Student: The target is myohemerythrin-1 from Phascolopsis gouldii: PFDIPEPYVWDESFRVFYDNLDDEHKGLFKGVFNCAADMSSAGNLKHLIDVTTTHFRNEEAMMDAAKYENVVPHKQMHKDFLAKLGGLKAPLDQGTIDYAKDWLVQHIKTTDFKYKGKL

The starting minibinder is: SEQEEEDERRLIALLDDWEDAAREAQRNAGSPDAEELERRVENAHAAFKTFPDQFILRKIAAQ

Modelled complex:
Amino acid sequence: PFDIPEPYVWDESFRVFYDNLDDEHKGLFKGVFNCAADMSSAGNLKHLIDVTTTHFRNEEAMMDAAKYENVVPHKQMHKDFLAKLGGLKAPLDQGTIDYAKDWLVQHIKTTDFKYKGKL
Amino acid sequence: SEQEEEDERRLIALLDDWEDAAREAQRNAGSPDAEELERRVENAHAAFKTFPDQFILRKIAAQ
């Protein structure tokens, strides 16, 4: 299910069952929500980039420690998304917001879900 | 919708293909086939990377 929640807030359907990662995911949803609520805010964009960078670092460390078998493509997806975010400048446009909303939903439900029970 | 379900299924298949290719390339690092297997990894990565852009564009165009 790739339904985009409205309002754009984490809900139980996104749970990956690692408390630290689920908490970080909630923060990513909040970061995107805030950028959508004030698309001219460079501060909101910077916060989103910062929390995303920290989250990917933490998640990848858990994958490395567990020797997760699909870590290589997972890290590449993270790299691609951070490169996308790093190229953005406020003010953001609606297409960029829609892309970020959809990316996070897809990433969690297709890619992150594969590591459930394996980290 | 039926289109959204198909898009989801295709995205999951593309992810599976990329993961399979990456694991195979890892298993065969240093073999005579390594260069071809890495090319398959790059092709699968590209297919997965560009697919979400396509369905986002369809959603925007439908508005």

Tutor: Every structure and outcome here reflects a prediction of the interface, not a laboratory measurement.

Student: The binder's W18, in helix 1, rests against target P73, Q76 and M77. Its H45, in helix 2, touches Q76 and hydrogen-bonds to target D80. Does W18F with H45F compromise predicted binding?

Tutor: Yes, severely, so the starting design remains our template, the best so far. The variant has no reliable placement, and the two mutations' effects can't be separated.

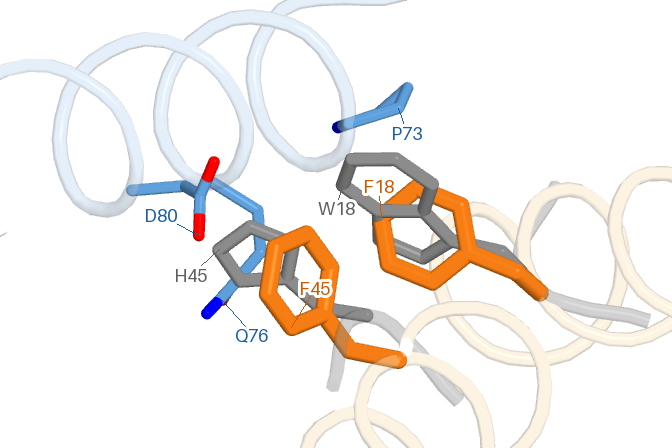
W18F and H45F by target P73, Q76 and D80, old binder overlaid on the new pose, with old side chains gray, new ones orange and target residues blue. Throughout, dashed lines are the polar contacts of just the one model drawn; the text follows the consensus of the predictions, so the two can differ.

Student: In helix 1, E19 touches target N70 and forms a salt bridge with target K114. Is E19Y predicted to be an improvement?

Tutor: No, a step backward, with an uncertain binding position. Lost charge pairing may contribute, or the bulky ring may fit poorly.

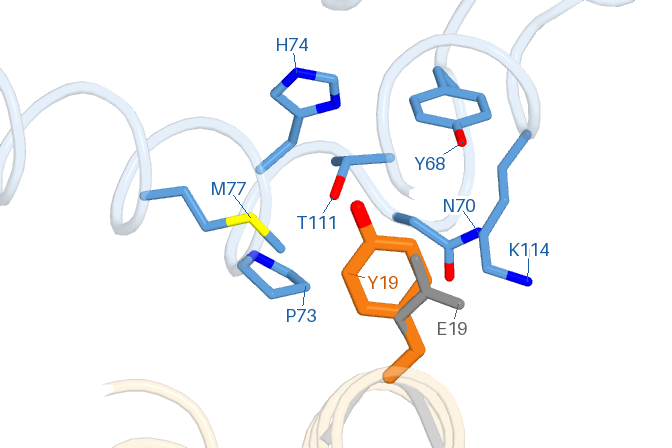
E19Y among target N70, P73, H74 and K114.

Student: W18I with H45N again replaces the side chains facing target P73, Q76, M77 and D80. Would modelled binding be weaker or stronger?

Tutor: Much weaker, most likely, and no dependable complex emerges. These smaller side chains may cover too little surface, though either could be responsible.

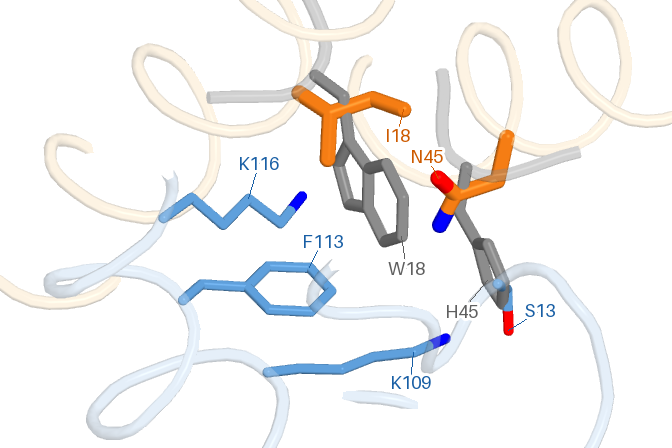
W18I and H45N by target S13, K109, F113 and K116, with the old binder overlaid.

Student: Is W18H alone, replacing the tryptophan on target P73, Q76 and M77, expected to bind worse?

Tutor: Yes, far worse, with no trustworthy placement. Histidine is smaller and more polar, which suggests this template depends on tryptophan's broad nonpolar face.

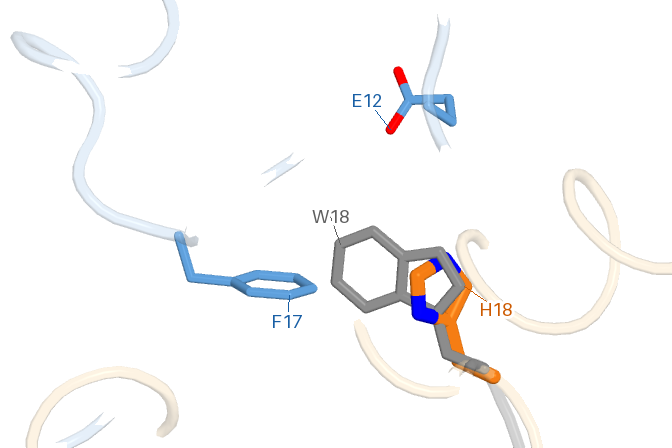
W18H by target E12 and F17, with the old binder overlaid.

Student: In helix 1, E6 has no lasting target contact, and in helix 2, K59 grazes target D102. Does E6R with K59R gain or lose predicted affinity?

Tutor: Neither, so the template stays. R6 remains unengaged, while R59 forms a salt bridge with D102, hydrogen-bonds to the backbone of target P1 and F2, and touches P1 and I4. These extra contacts bring no evident benefit.

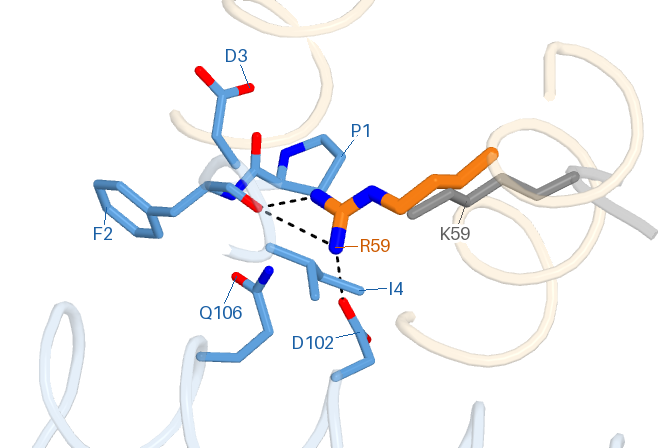
K59R with target P1, F2, I4 and D102.

Student: H45Y replaces the histidine contacting target Q76 and D80. Do the predictions class it as affinity-enhancing, affinity-reducing or neutral?

Tutor: Neutral, and it isn't kept. Tyrosine also touches Q76 and hydrogen-bonds to D80, so another ring bearing a hydrogen-bond donor apparently serves equally well.

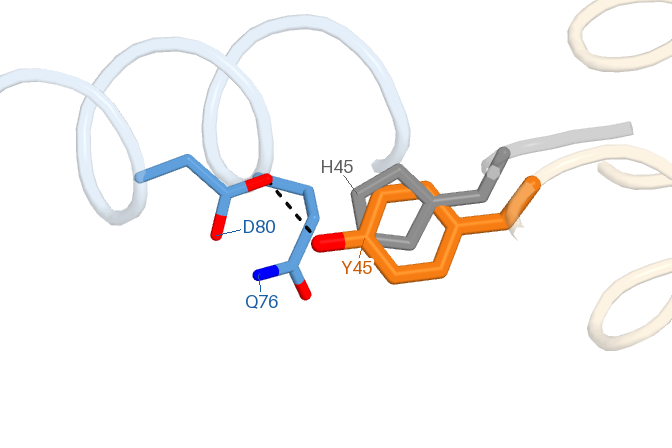
H45Y with target Q76 and D80.

Student: In helix 1, E8 lies against target P1 and F2. Does E8F, together with H45N opposite target Q76 and D80, compromise predicted binding?

Tutor: Yes, greatly, and the binder can't be placed reliably. H45N now appears in two poor variants, but never alone, so its share of the blame is unclear.

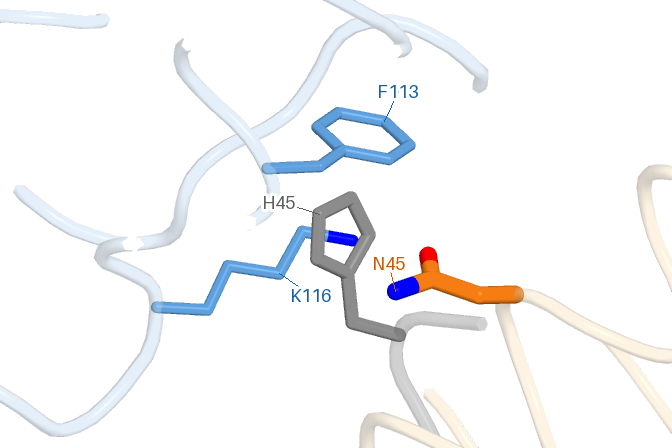
H45N by target F113 and K116, with the old binder overlaid.

Student: In helix 2, P52 lacks a steady target contact, while W18 in helix 1 covers target P73, Q76 and M77. Is W18H with P52Q a predicted improvement?

Tutor: Yes, a large one, and it becomes the template. H18 keeps P73 and Q76 but loses M77. Q52 hydrogen-bonds to target Q106, and binder D53 now does so to target Y99. Since W18H alone is harmful, the credit points to P52Q. Glutamine offers a polar partner, and removing proline, which lacks a backbone NH, may also steady the helix.

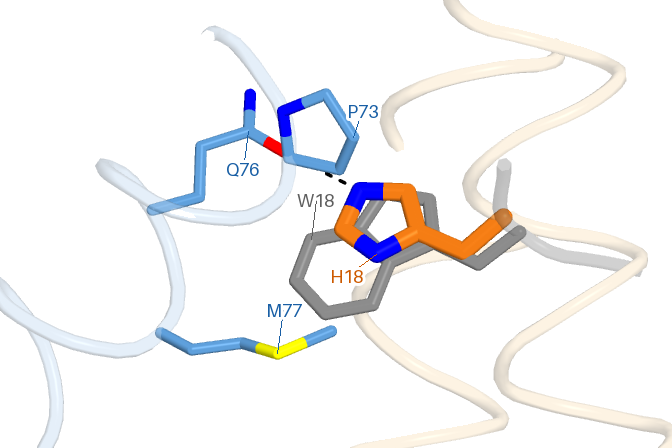
W18H with target P73, Q76 and M77.

Student: A22 in helix 1 meets target P73, and I56 in helix 2 nestles against target Y99, D102 and W103. Would A22Y with I56W bind more weakly or more strongly?

Tutor: Far more weakly, the prediction suggests, with no convincing arrangement. Both mutations add bulk at existing contacts, so either may crowd the interface.

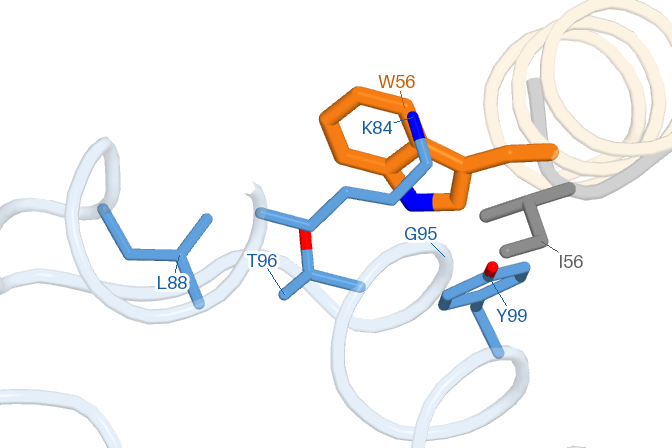
I56W by target K84, L88, G95 and Y99, with the old binder overlaid.

Student: In helix 2, K49 touches target D80, and I60 touches target D98 and Y99. Is K49M with I60L expected to bind worse?

Tutor: Yes, much worse, and the docking is too uncertain for contacts to explain why. Methionine removes a charge near D80 and leucine branches differently from isoleucine, but neither effect is isolated.

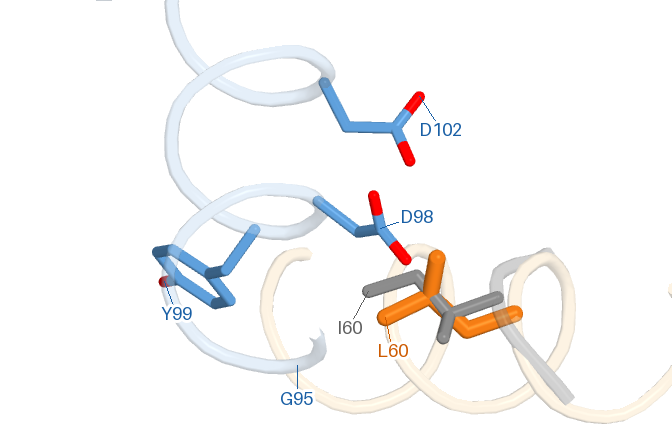
I60L with target G95, D98, Y99 and D102.

Student: The template's H18 reaches target P73 and Q76. Does H18W gain or lose predicted affinity?

Tutor: It gains a great deal and becomes the template, retaining Q52. W18 recovers target M77, binder L15 adds target T111, and binder K49 forms a salt bridge with target D80. The larger ring probably buries more of the nonpolar proline and methionine surface. The earlier winning pair evidently carries a harmful mutation.

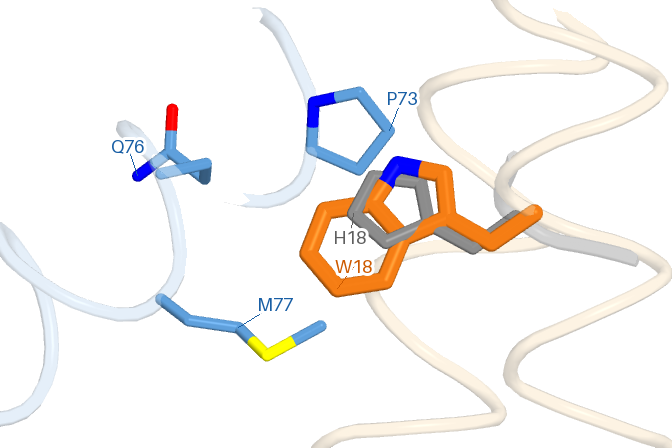
H18W with target P73, Q76 and M77.

Student: L15 in helix 1 sits among target M77, T110, T111 and K114, and binder I60 meets target D98 and Y99. How do the predictions classify L15T with I60Y?

Tutor: Strongly affinity-reducing. T15 keeps only M77, and Y60 trades Y99 for target D102. Despite new contacts elsewhere, binder Q52 loses its hydrogen bond and K49 its salt bridge. Threonine may underfill leucine's space, though the tyrosine could also be responsible.

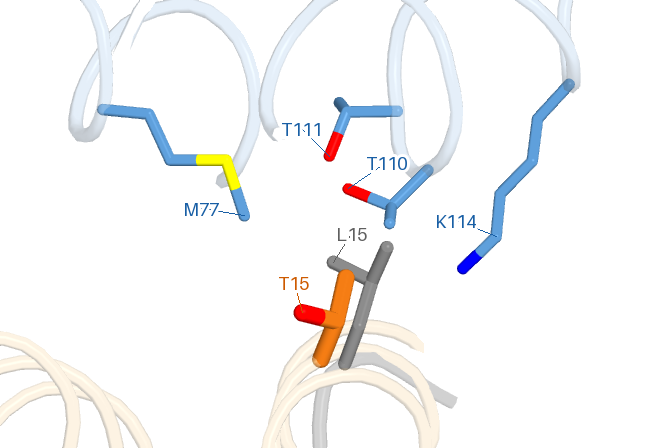
L15T with target M77, T110, T111 and K114.

Student: Binder K49 pairs with target D80, while K59 now pairs with target D102 and hydrogen-bonds to the target's F2 backbone. Does K49S with K59R compromise predicted binding?

Tutor: No, it's a slight improvement, and both mutations enter the template. S49 only brushes D80, and R59 keeps the lysine's contacts. That doesn't explain the gain, but it suggests the D80 salt bridge is dispensable.

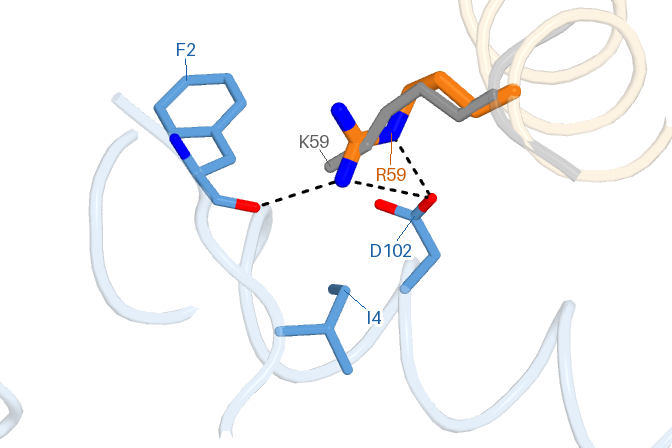
K59R with target F2, I4 and D102.

Student: Binder E6 still has no regular partner, and S49 hardly reaches target D80. Is E6R with S49A predicted to improve on the template?

Tutor: No, it's roughly equal and isn't adopted. Neither new side chain holds a target contact, which may be why both are tolerated.

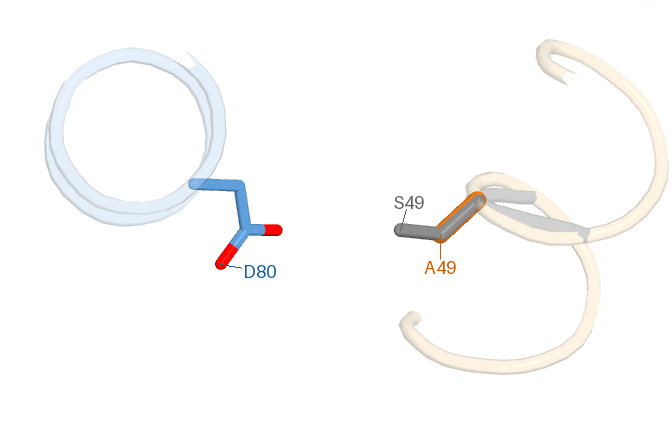
S49A with target D80.

Student: In helix 2, D53 has a salt bridge to target K84 and a hydrogen bond to target Y99. Would D53I weaken or strengthen modelled binding?

Tutor: Probably neither, and the template stands. I53 loses both bonds and merely skims Y99. Such polar bonds compete with water, so their net value may be small.

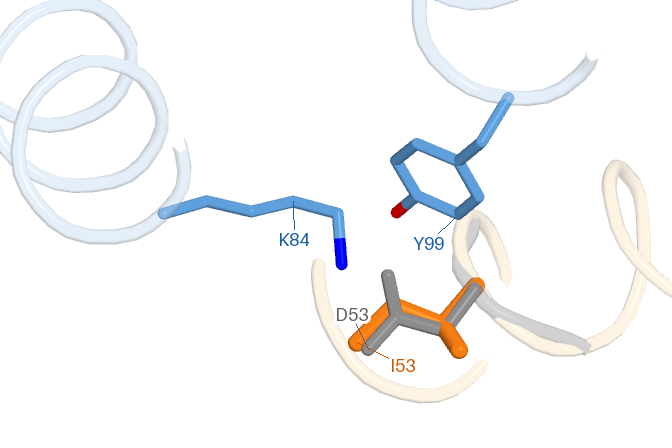
D53I with target K84 and Y99.

Student: Is W18F with D53P, changing the contacts with target P73, Q76 and M77 and with K84 and Y99, expected to bind worse?

Tutor: Yes, far worse. F18 misses M77, P53 just leans on Y99, and binder E8 and L15 lose target F2 and T111, respectively. The smaller ring may cover too little, and proline may distort helix 2, but the two causes can't be separated.

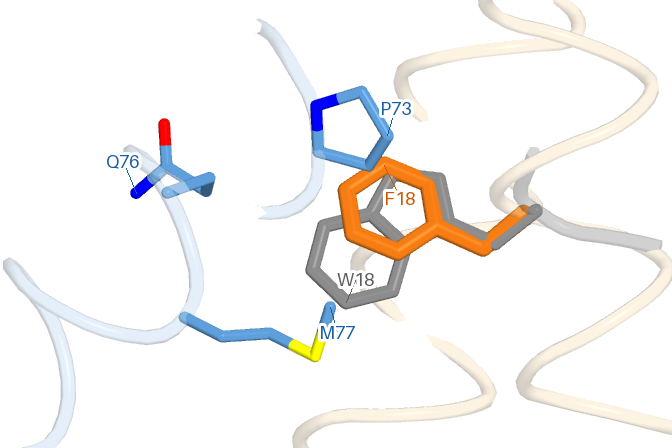
W18F with target P73, Q76 and M77.

Student: In helix 1, L11 grazes target F2 and Q106, while E19 touches target N70 and P73 and pairs with K114. Does L11Q with E19I gain or lose predicted affinity?

Tutor: Neither, so the template is unchanged. Q11 hydrogen-bonds to Q106, and I19 touches N70 and K114 without the salt bridge. New bonds from binder R23 to target E69 and from binder Q52 to target W103 may offset that and other lost contacts.

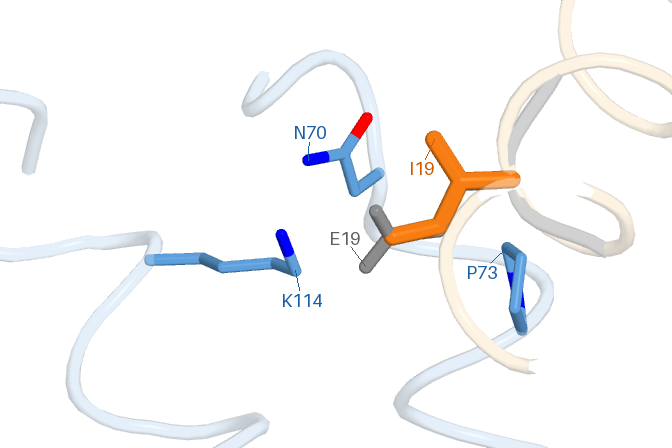
E19I with target N70, P73 and K114.

Student: Which design is best overall?

Tutor: The one carrying K49S, P52Q and K59R, predicted to bind far better than the start: SEQEEEDERRLIALLDDWEDAAREAQRNAGSPDAEELERRVENAHAAFSTFQDQFILRRIAAQ

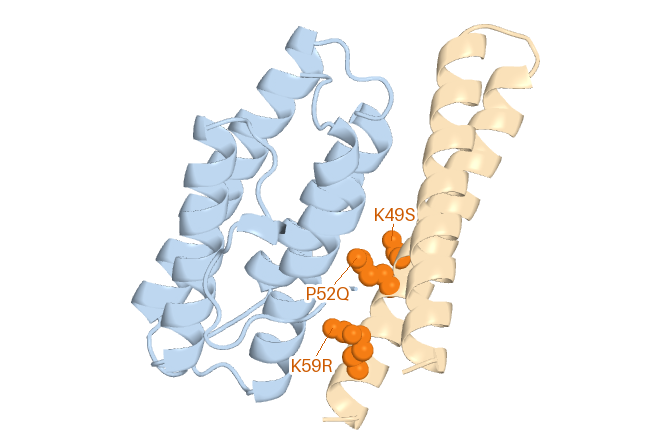
The final complex, with the target pale blue, the binder pale orange and the side chains from K49S, P52Q and K59R as orange spheres.

Student: What does this target want from a binder?

Tutor: The predictions most clearly favor tryptophan at binder position 18, covering target P73, Q76 and M77, and glutamine rather than proline at 52, within hydrogen-bonding reach of target Q106.

On evidence from paired mutations only, they also favor keeping the binder's nonpolar contacts: L15 by target M77 and T111, a small A22 by target P73, and I56 and I60 around target Y99. Binder position 45 accepts histidine or tyrosine facing target D80, and 59 suits a positive side chain facing target D102. The salt bridges from binder positions 19, 49 and 53 appear negotiable.

The predictions argue against smaller side chains at 18 and tyrosine at 19 and, less certainly, against large aromatics at 8, 22, 56 or 60 and proline at 53.